# Nanobody variants against a bacterial acylphosphatase

The starting design is a 124-residue nanobody that sits against a helix and a neighboring strand of its target, a bacterial acylphosphatase. None of the binders described here has been made or assayed, and all structures and binding effects are computed.

Target: MKSHDPANNRPTTAIRVMISGRVQGVGFRYSTQQQAQQLGVCGWVRNRRDGTVEALFEGDAALVQDAVAWCHQGPAAAQVQTVETCRENPQQLSDFEILPTV

Starting nanobody: DVQLVESGGGLVQPGGSLRLSCAASGRTSSIYVMGWFRQAPGKEREFIGAIFKGVDTPYYAVSEKGRFTISRDNSKNTLYLQMNSLRPEDTAVYYCAADVNKPRRGRLSGLAYWGQGTLVTVSS

Here is the predicted structure of the unmutated complex.
């Protein structure tokens, strides 16, 4: 198993979020990808046909916490109403992708 | 521009409950996030949870096991932390923190305003 410093001995955390409000058509997916890349977390983001945005964040627990916190605001044009979270098993993802709408 | 004062800490037995309060004063209308953190002796500061302005759902740390509940009374500009089923490992200084005017990044690790903390000791 690889370890590149003591600060990276912490377990990898994966959190799925479901975001409701005025959250589609406002640049949410692109902005989430930018935030995740800036923070250094992996995962994905997608629109859902029920009008929500769904994301998975995977990485260091503190960085995932910041990514989820950002989802409560989103890009400037968004109006977030709720952010629901669910813990997931890490899948050892290597990038942050925008996935097709489901 | 924002002052935060925590209260309600003290000595409590394992299995007990305690309610902490954080009174905000100053430019409270500009507050977009308020949250709770704690720091046990010799440990790093730990995020507990936060409430974001306009968002109906509180955000809790992924490590939180459902024993703690965060609420806010906007008429009093006061954030609460209800702690139930307390254990000795919950012994820590509990801090309230807040930020104003839109952090474009929504970061929890760099909040601008902090209280001085209130000590909670859980001991038999």
């Amino acid at each position: 198993m690889k370890s590149h410093d003591p600060a990276n001995n912490r377990p990898t955390t994966a959190i799925r979020v479901m975001i409701s409000g005025r959250v589609q058509g406002v640049g949410f997916r692109y902005s989430t990808q930018q935030q995740a890349q800036q923070l250094g977390v992996c995962g994905w983001v997608r629109n859902r046909r029920d009008g929500t945005v769904e994301a998975l964040f995977e990485g260091d627990a503190a960085l995932v916490q910041d990514a989820v916190a950002w989802c409560h605001q989103g890009p400037a044009a968004a109006q977030v109403q709720t952010v629901e979270t669910c813990r997931e098993n890490p899948q050892q993802l290597s990038d942050f992708e925008i996935l097709p709408t489901v | 521009d924002v002052q935060l004062v925590e209260s309600g800490g003290g000595l409590v037995q394992p299995g007990g409950s305690l309610r902490l309060s954080c009174a905000a004063s100053g430019r409270t209308s500009s507050i977009y996030v308020m949250g709770w953190f704690r720091q046990a002796p010799g440990k790093e500061r730990e995020f507990i949870g936060a409430i974001f302005k306009g968002v109906d759902t509180p955000y809790y740390a992924v490590s939180e096991k459902g024993r703690f509940t965060i609420s806010r009374d906007n008429s009093k500009n006061t954030l609460y932390l209800q702690m139930n089923s307390l254990r000795p490992e919950d012994t820590a200084v509990y801090y309230c923190a807040a930020d104003v005017n839109k952090p474009r990044r929504g970061r929890l690790s760099g909040l601008a305003y902090w209280g001085q903390g209130t000590l909670v000791t859980v001991s038999s």

Residues are numbered sequentially along each chain, without an antibody numbering scheme.

CDR2 supplies much of the initial contact. Its Phe52 lies on Ala69 and His72 of the target helix, while Tyr59 covers target Gln65, Val68, Ala69 and His72 and hydrogen-bonds to the Gln65 backbone. Binder Val55 meets target His72 and Val80. Along the target strand, binder Asp56 makes a backbone-to-backbone hydrogen bond with Gln81, and binder Thr57 rests on Thr82 and bonds to the Val83 backbone.

Around this patch, CDR1 Tyr32 leans on target Gln73, and CDR3 Leu108 contacts target Ala69 and bonds through its backbone to Asp66. In the framework, Phe47 meets target Gln65, and Val62 reaches target Ile15 and Arg87. Each round alters the incumbent, the best binder so far, and is judged against it.

Round 1. Glycine in place of Arg105, together with proline in place of Gly106, is strongly disfavored by the calculation. Originally, Arg105 grazes target Gln35 and Gln38, and Gly106 grazes Asp66, Ala69 and Trp70. The variant cannot be placed reliably on the target. Loosening one backbone position while stiffening the next may reshape CDR3, but the two effects cannot be separated.

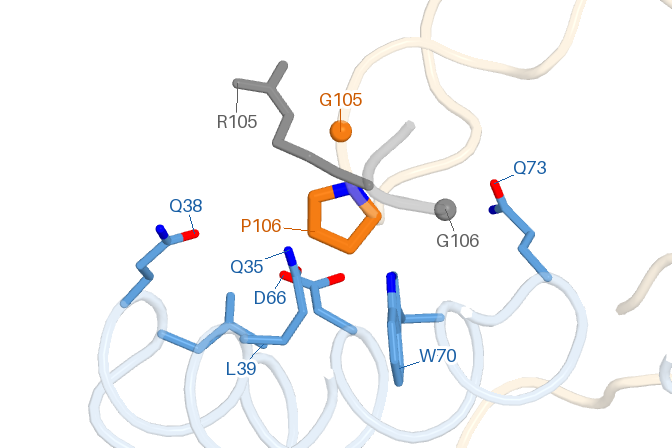
Proline in place of Gly106 and glycine in place of Arg105, with old side chains gray, new ones orange, and target residues including Gln35, Asp66 and Trp70 blue. These views use one predicted model apiece and draw its polar contacts as dashes; the text follows the consensus of the predictions, so the two can differ.

Round 2. Leucine in place of Arg107 is predicted to diminish binding sharply. The arginine makes only glancing contact with target Asp66, yet without it the model finds no convincing arrangement. A positive charge near that carboxylate may matter more than the slight contact suggests.

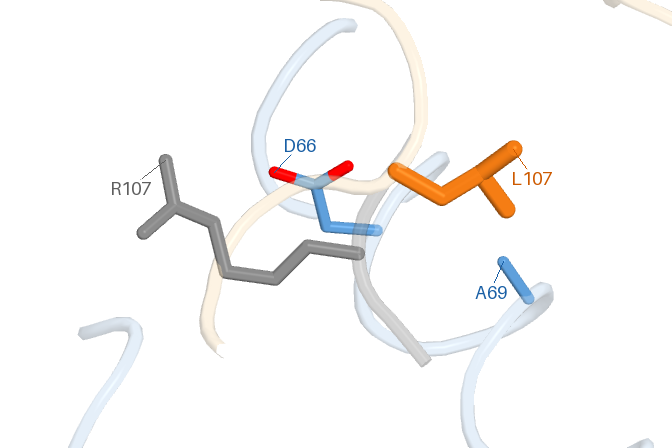
Leucine in place of Arg107, with target Asp66 and Ala69.

Round 3. With tryptophan in place of Tyr59 and arginine in place of Ser109, predicted binding is greatly diminished. Tyr59 both lies along the target helix and hydrogen-bonds to it, whereas Ser109 has no lasting target contact. The variant's position is uncertain. A bulky indole lacking the tyrosine hydroxyl is a plausible cause, although the arginine may contribute.

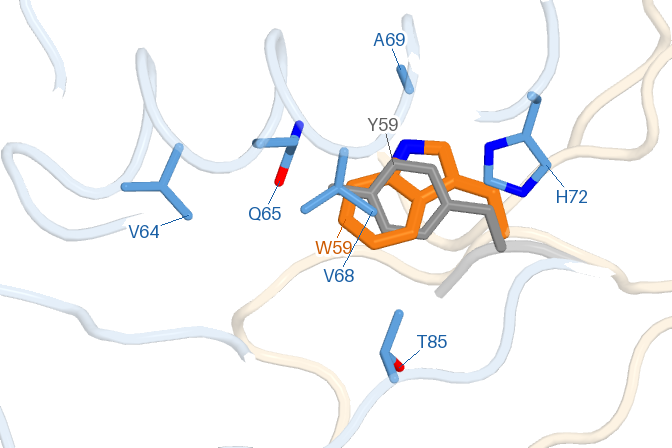
Tryptophan in place of Tyr59, near target Gln65, Val68, Ala69 and His72.

Round 4. Phenylalanine in place of Tyr32 is strongly favored by the calculation, and this variant becomes the incumbent. Both rings rest against target Gln73. The only new feature is that binder Lys65 approaches target Arg87, a pairing of like charges that should not help. The contacts therefore leave the gain unexplained, though the site may prefer a less polar ring.

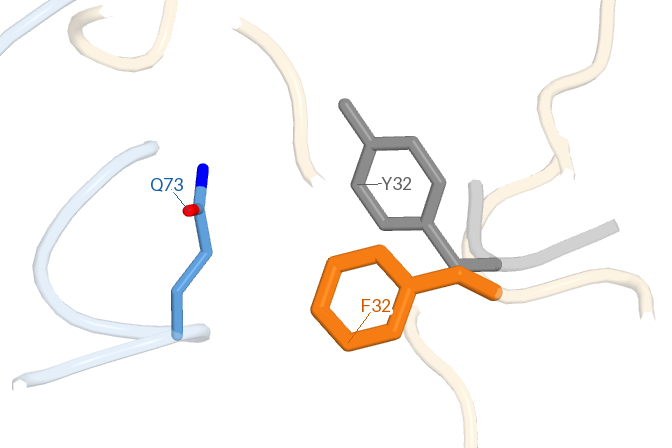
Phenylalanine in place of Tyr32, beside target Gln73.

Round 5. Histidine in place of Phe52, combined with alanine in place of Val55, is predicted to diminish binding severely. In the incumbent, Phe52 covers target Ala69 and His72, and Val55 meets Val80. No dependable binding geometry emerges for the variant. One side chain becomes more polar and the other smaller, so either could erode the nonpolar contact.

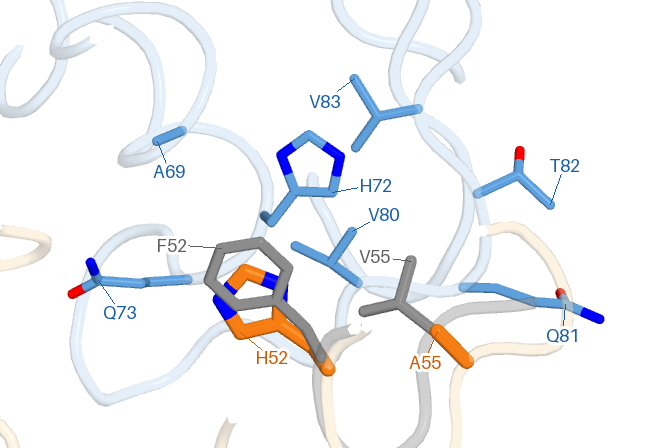
Histidine in place of Phe52 and alanine in place of Val55, overlaid on the earlier design's pose near target Ala69, His72 and Val80.

Round 6. Histidine in place of Phe32 is heavily disfavored by the calculation. Where the phenyl ring sits firmly against target Gln73, the imidazole only brushes it. Binder Phe52 picks up contact with Gln73, and binder Lys65 is no longer near target Arg87, but these changes evidently do not compensate. Taken with the tyrosine result, this suggests a preference for a nonpolar ring.

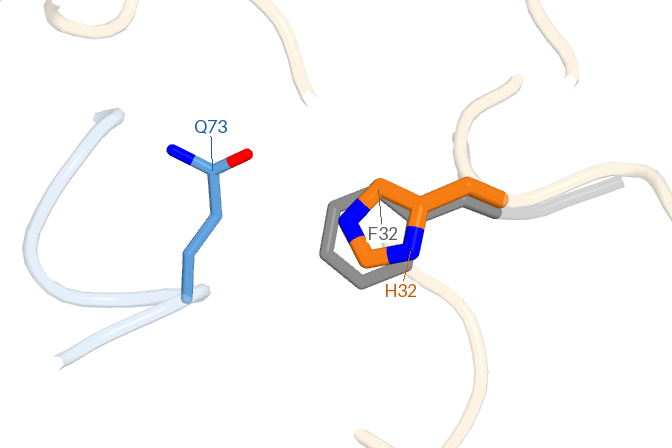
Histidine in place of Phe32, beside target Gln73.

Round 7. Tryptophan goes in place of Val55, and the calculation strongly disfavors it. The valine nestles against target Val80, whereas the tryptophan variant has no well-defined placement. There is probably too little room for an indole where CDR2 meets this target loop.

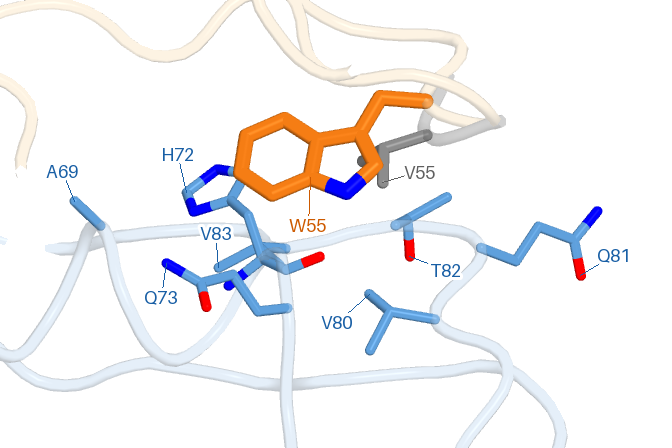
Tryptophan in place of Val55, overlaid on the earlier design's pose near target His72, Val80 and Gln81.

Round 8. Alanine in place of Tyr59 is predicted to diminish binding greatly. The methyl group still reaches target His72, but the tyrosine's contacts with Gln65, Val68 and Ala69 disappear, along with its hydrogen bond. Binder Thr57 gains a backbone hydrogen bond to target His72, and binder Val62 finds target Ala61 and Gln65. These adjustments appear to be a poor exchange for a ring lying along the helix.

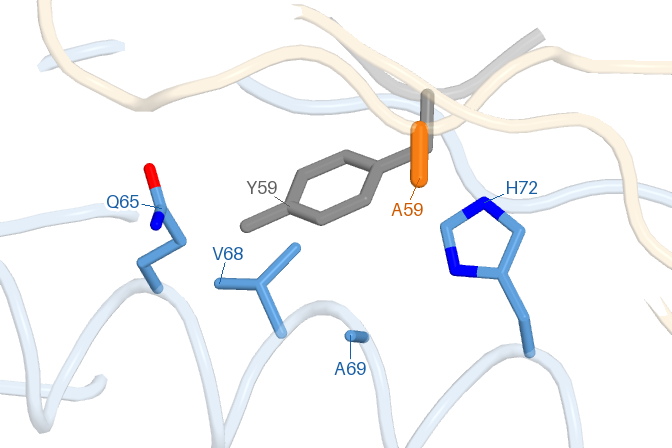
Alanine in place of Tyr59, with target Gln65, Val68, Ala69 and His72.

Round 9. Phenylalanine in place of Leu108 is disfavored by a wide margin in the calculation. Leucine fits against target Ala69, and with phenylalanine the complex is no longer modelled with confidence. The small alanine lets the binder approach the helix closely, perhaps too closely for a larger, rigid ring.

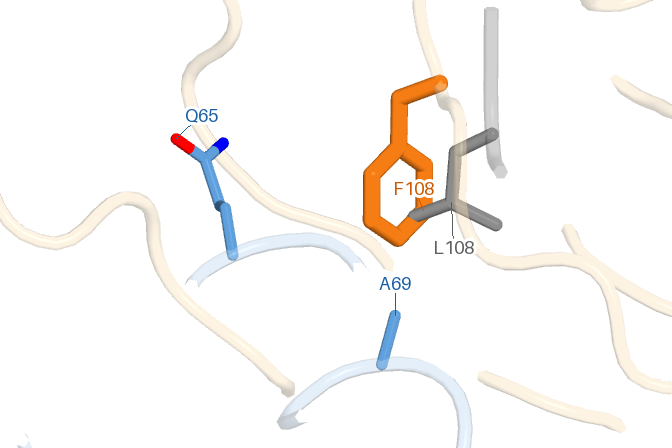
Phenylalanine in place of Leu108, near target Gln65 and Ala69.

Round 10. Putting leucine in place of Phe52 and lysine in place of Arg105 sharply diminishes predicted binding. The first substitution removes the ring over target Ala69 and His72. The second preserves a positive charge that skims target Gln35, Gln38, Leu39 and Asp66. The variant has no settled orientation, and although the lost ring is the likelier cause, this round does not isolate it.

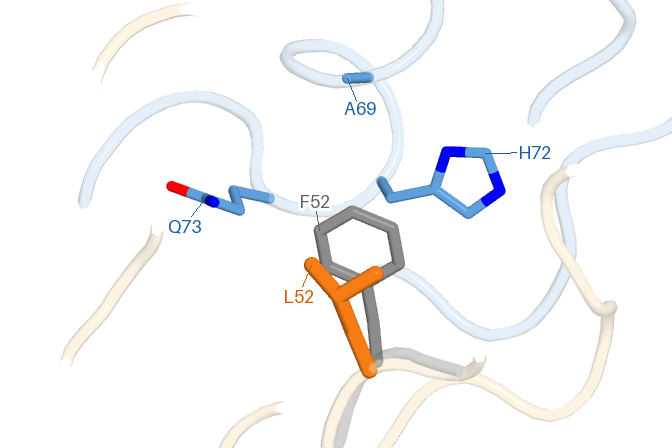
Leucine in place of Phe52, with target Ala69, His72 and Gln73.

Round 11. Valine in place of Gly54 is strongly disfavored by the calculation. Glycine has only marginal contact with target Val80 and Gln81, yet the valine variant cannot be positioned with any certainty. CDR2 may need a backbone conformation here that comes easily to glycine and strains a beta-branched residue.

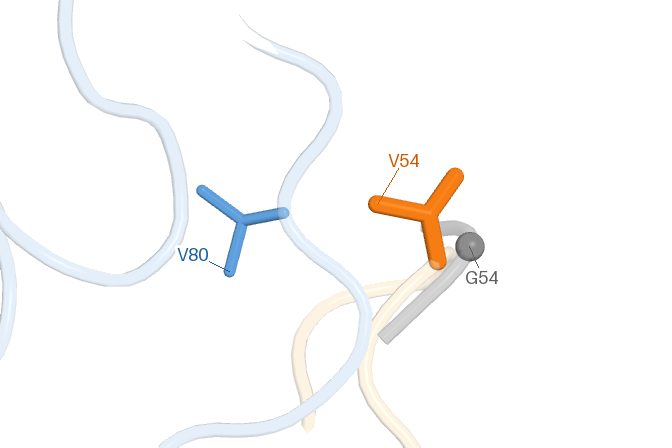
Valine in place of Gly54, near target Val80.

Round 12. Glutamate in place of Asp56, together with glycine in place of Arg104, is predicted to boost binding, and both join Phe32 in the incumbent. Glu56 keeps the backbone bond to target Gln81, adds another hydrogen bond to it, and lies against Gln81 and Thr82. Neither residue at position 104 holds a steady target contact, and binder Lys65 is no longer close to target Arg87. Glutamate's longer reach is a reasonable explanation, but the gain belongs to the pair.

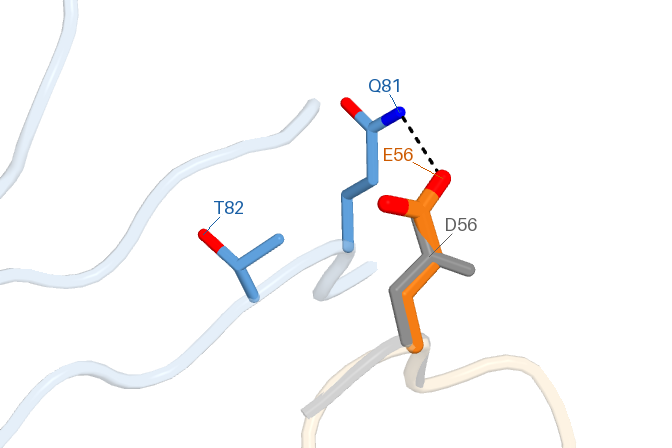
Glutamate in place of Asp56, with target Gln81 and Thr82.

Round 13. Histidine in place of Glu56 and threonine in place of Lys102 leave predicted binding about the same, so the incumbent stays. His56 retains the backbone bond and the packing along the strand but loses the extra hydrogen bond to target Gln81. Where Lys102 only grazes target Gln73, Thr102 hydrogen-bonds to it and rests against both it and Trp70. Binder Arg107 gains contact with target Leu63 and a salt bridge to Asp66, while binder Thr57 lets go of target Thr82 and Val83. Gains in CDR3 seem to offset losses in CDR2.

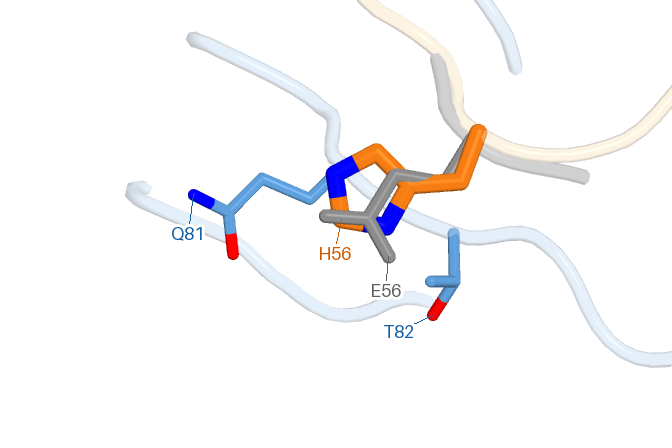
Histidine in place of Glu56, with target Gln81 and Thr82.

Round 14. Serine in place of Val55 is heavily disfavored by the calculation. Valine contacts target His72 and Val80, and the serine variant finds no reliable fit. Since a small polar residue and the large tryptophan both fare badly, the site appears to want a compact hydrophobic group.

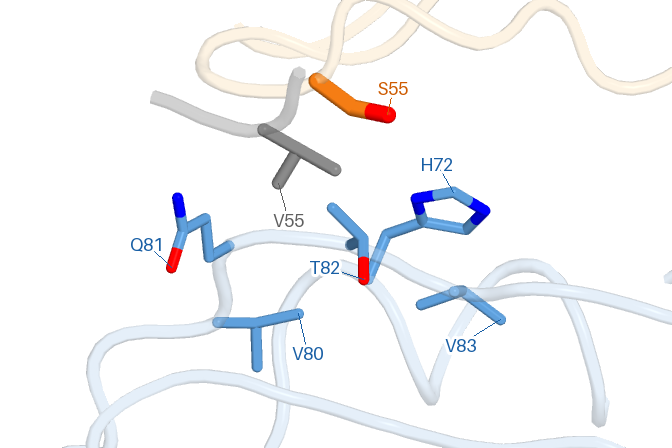
Serine in place of Val55, near target His72, Val80 and Gln81.

Round 15. Leucine in place of Phe52, this time alone, is predicted to diminish binding severely. Without the ring over target Ala69 and His72, the binding geometry again becomes uncertain. This substitution could thus account for round 10 without any help from the lysine. Hydrophobicity alone seems insufficient, and the flat aromatic surface probably matters.

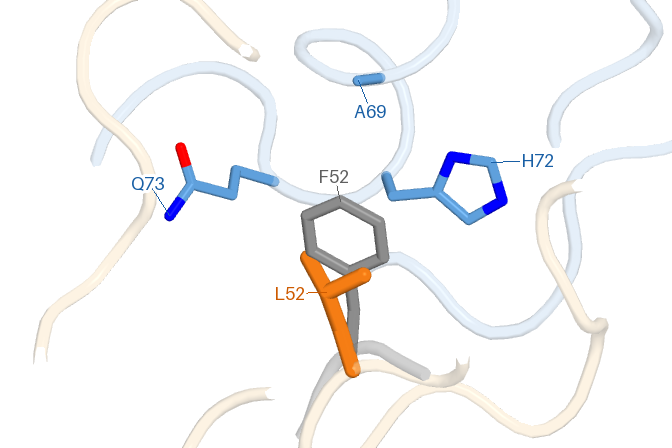
Leucine in place of Phe52, beside target Ala69, His72 and Gln73.

Round 16. Isoleucine in place of Val55 comes with serine in place of Leu108, and the calculation strongly disfavors the pair. In the incumbent, Val55 meets target His72 and Val80, while Leu108 lies against target Gln65 and Ala69 and bonds through its backbone to Asp66. The variant yields no trustworthy complex. Crowding at 55, lost nonpolar surface at 108, or both could be responsible.

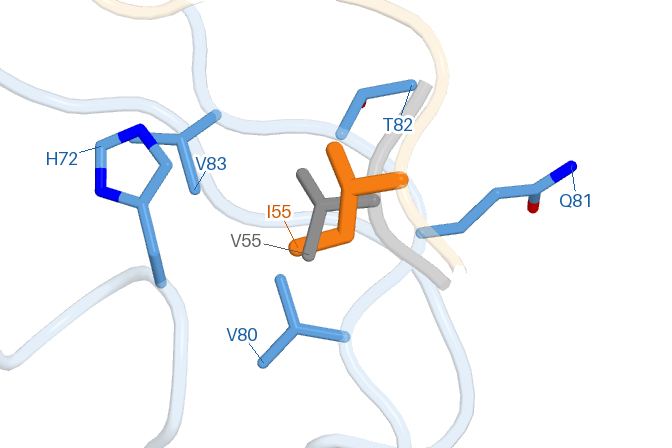
Isoleucine in place of Val55, overlaid on the earlier design's pose near target His72 and Val80.

Round 17. Arginine in place of Gly54 is predicted to diminish binding. Like glycine, it only skims target Val80 and Gln81, and elsewhere binder Leu108 loses its backbone hydrogen bond to target Asp66. The penalty is milder than that for valine, consistent with a loop that prefers glycine and tolerates beta-branching especially poorly.

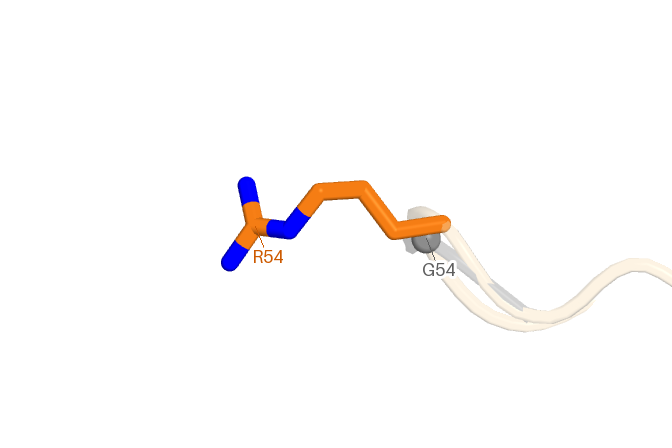
Arginine in place of Gly54, with no target residue near enough to be drawn.

Round 18. With methionine in place of Phe52, the design is strongly disfavored by the calculation. Methionine keeps contact with target His72 but gives up Ala69. Binder Phe32 also parts from target Gln73, and binder Leu108 from target Asp66 and Ala69. These wider losses suggest that the Phe52 ring helps seat the other two CDRs on the helix.

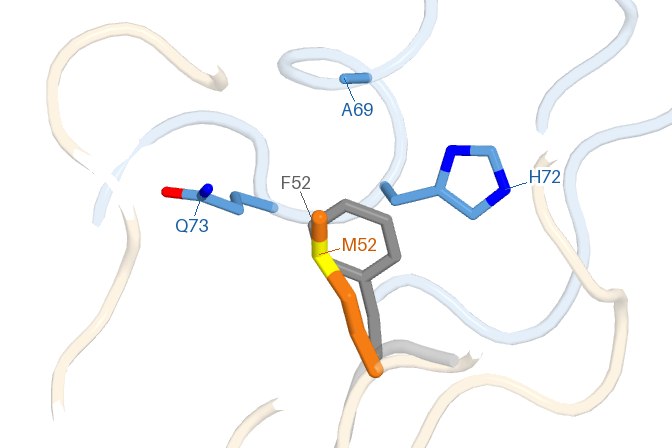
Methionine in place of Phe52, with target Ala69, His72 and Gln73.

Round 19. Isoleucine in place of Gly106 is predicted to boost binding and is carried into the incumbent. Glycine only brushes target Asp66, Ala69 and Trp70, whereas isoleucine settles against Ala69, Trp70 and Gln73. Binder Gly104 also gains a backbone hydrogen bond to target Gln35, and binder Arg107 reaches target Leu39. The new side chain probably covers an underused, partly nonpolar patch and steadies the surrounding loop.

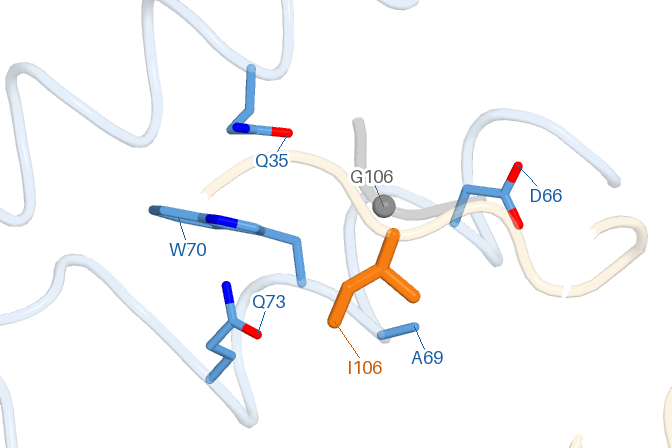
Isoleucine in place of Gly106, with target Gln35, Ala69, Trp70 and Gln73.

The best design of the series carries Phe32, Glu56, Gly104 and Ile106. The calculation strongly favors it over the start, and its interface is modelled with confidence.

Final nanobody: DVQLVESGGGLVQPGGSLRLSCAASGRTSSIFVMGWFRQAPGKEREFIGAIFKGVETPYYAVSEKGRFTISRDNSKNTLYLQMNSLRPEDTAVYYCAADVNKPGRIRLSGLAYWGQGTLVTVSS

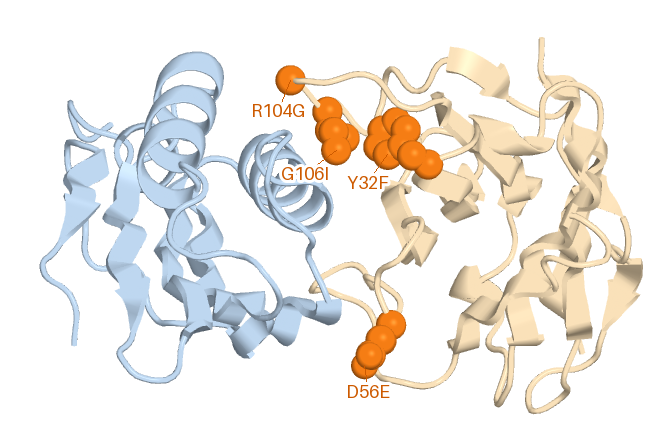
The whole final complex, with the target pale blue, the binder pale orange, and side chains that differ from the start as orange spheres.

The predictions favor a binder that covers the target helix from Gln65 to Gln73 with closely fitted, largely nonpolar side chains while hydrogen-bonding to the strand at Gln81. In CDR2, that means phenylalanine at 52 over target Ala69 and His72, tyrosine at 59 for both its ring and its hydrogen bond, and a compact valine at 55 against target Val80. Glycine is preferred at 54. Glutamate at 56 extends the strand contact, although its benefit is seen only together with glycine at 104.

In CDR3, the calculation favors aliphatic side chains around target Ala69, with isoleucine at 106 and leucine at 108, and an arginine between them near target Asp66. Framework Phe47 and Val62 also contact the target but are never varied. In CDR1, phenylalanine at 32 is preferred to tyrosine or histidine, even though it is not among the final model's main contacts.

The substitutions to avoid, on these predictions, are those that remove the ring at 52 or 59, put a very large or a small polar residue at 55, add a side chain at 54, trade the charge at 107 for leucine, or bring a phenyl ring to 108. Added hydrophobic surface is expected to help only where its shape fits the target.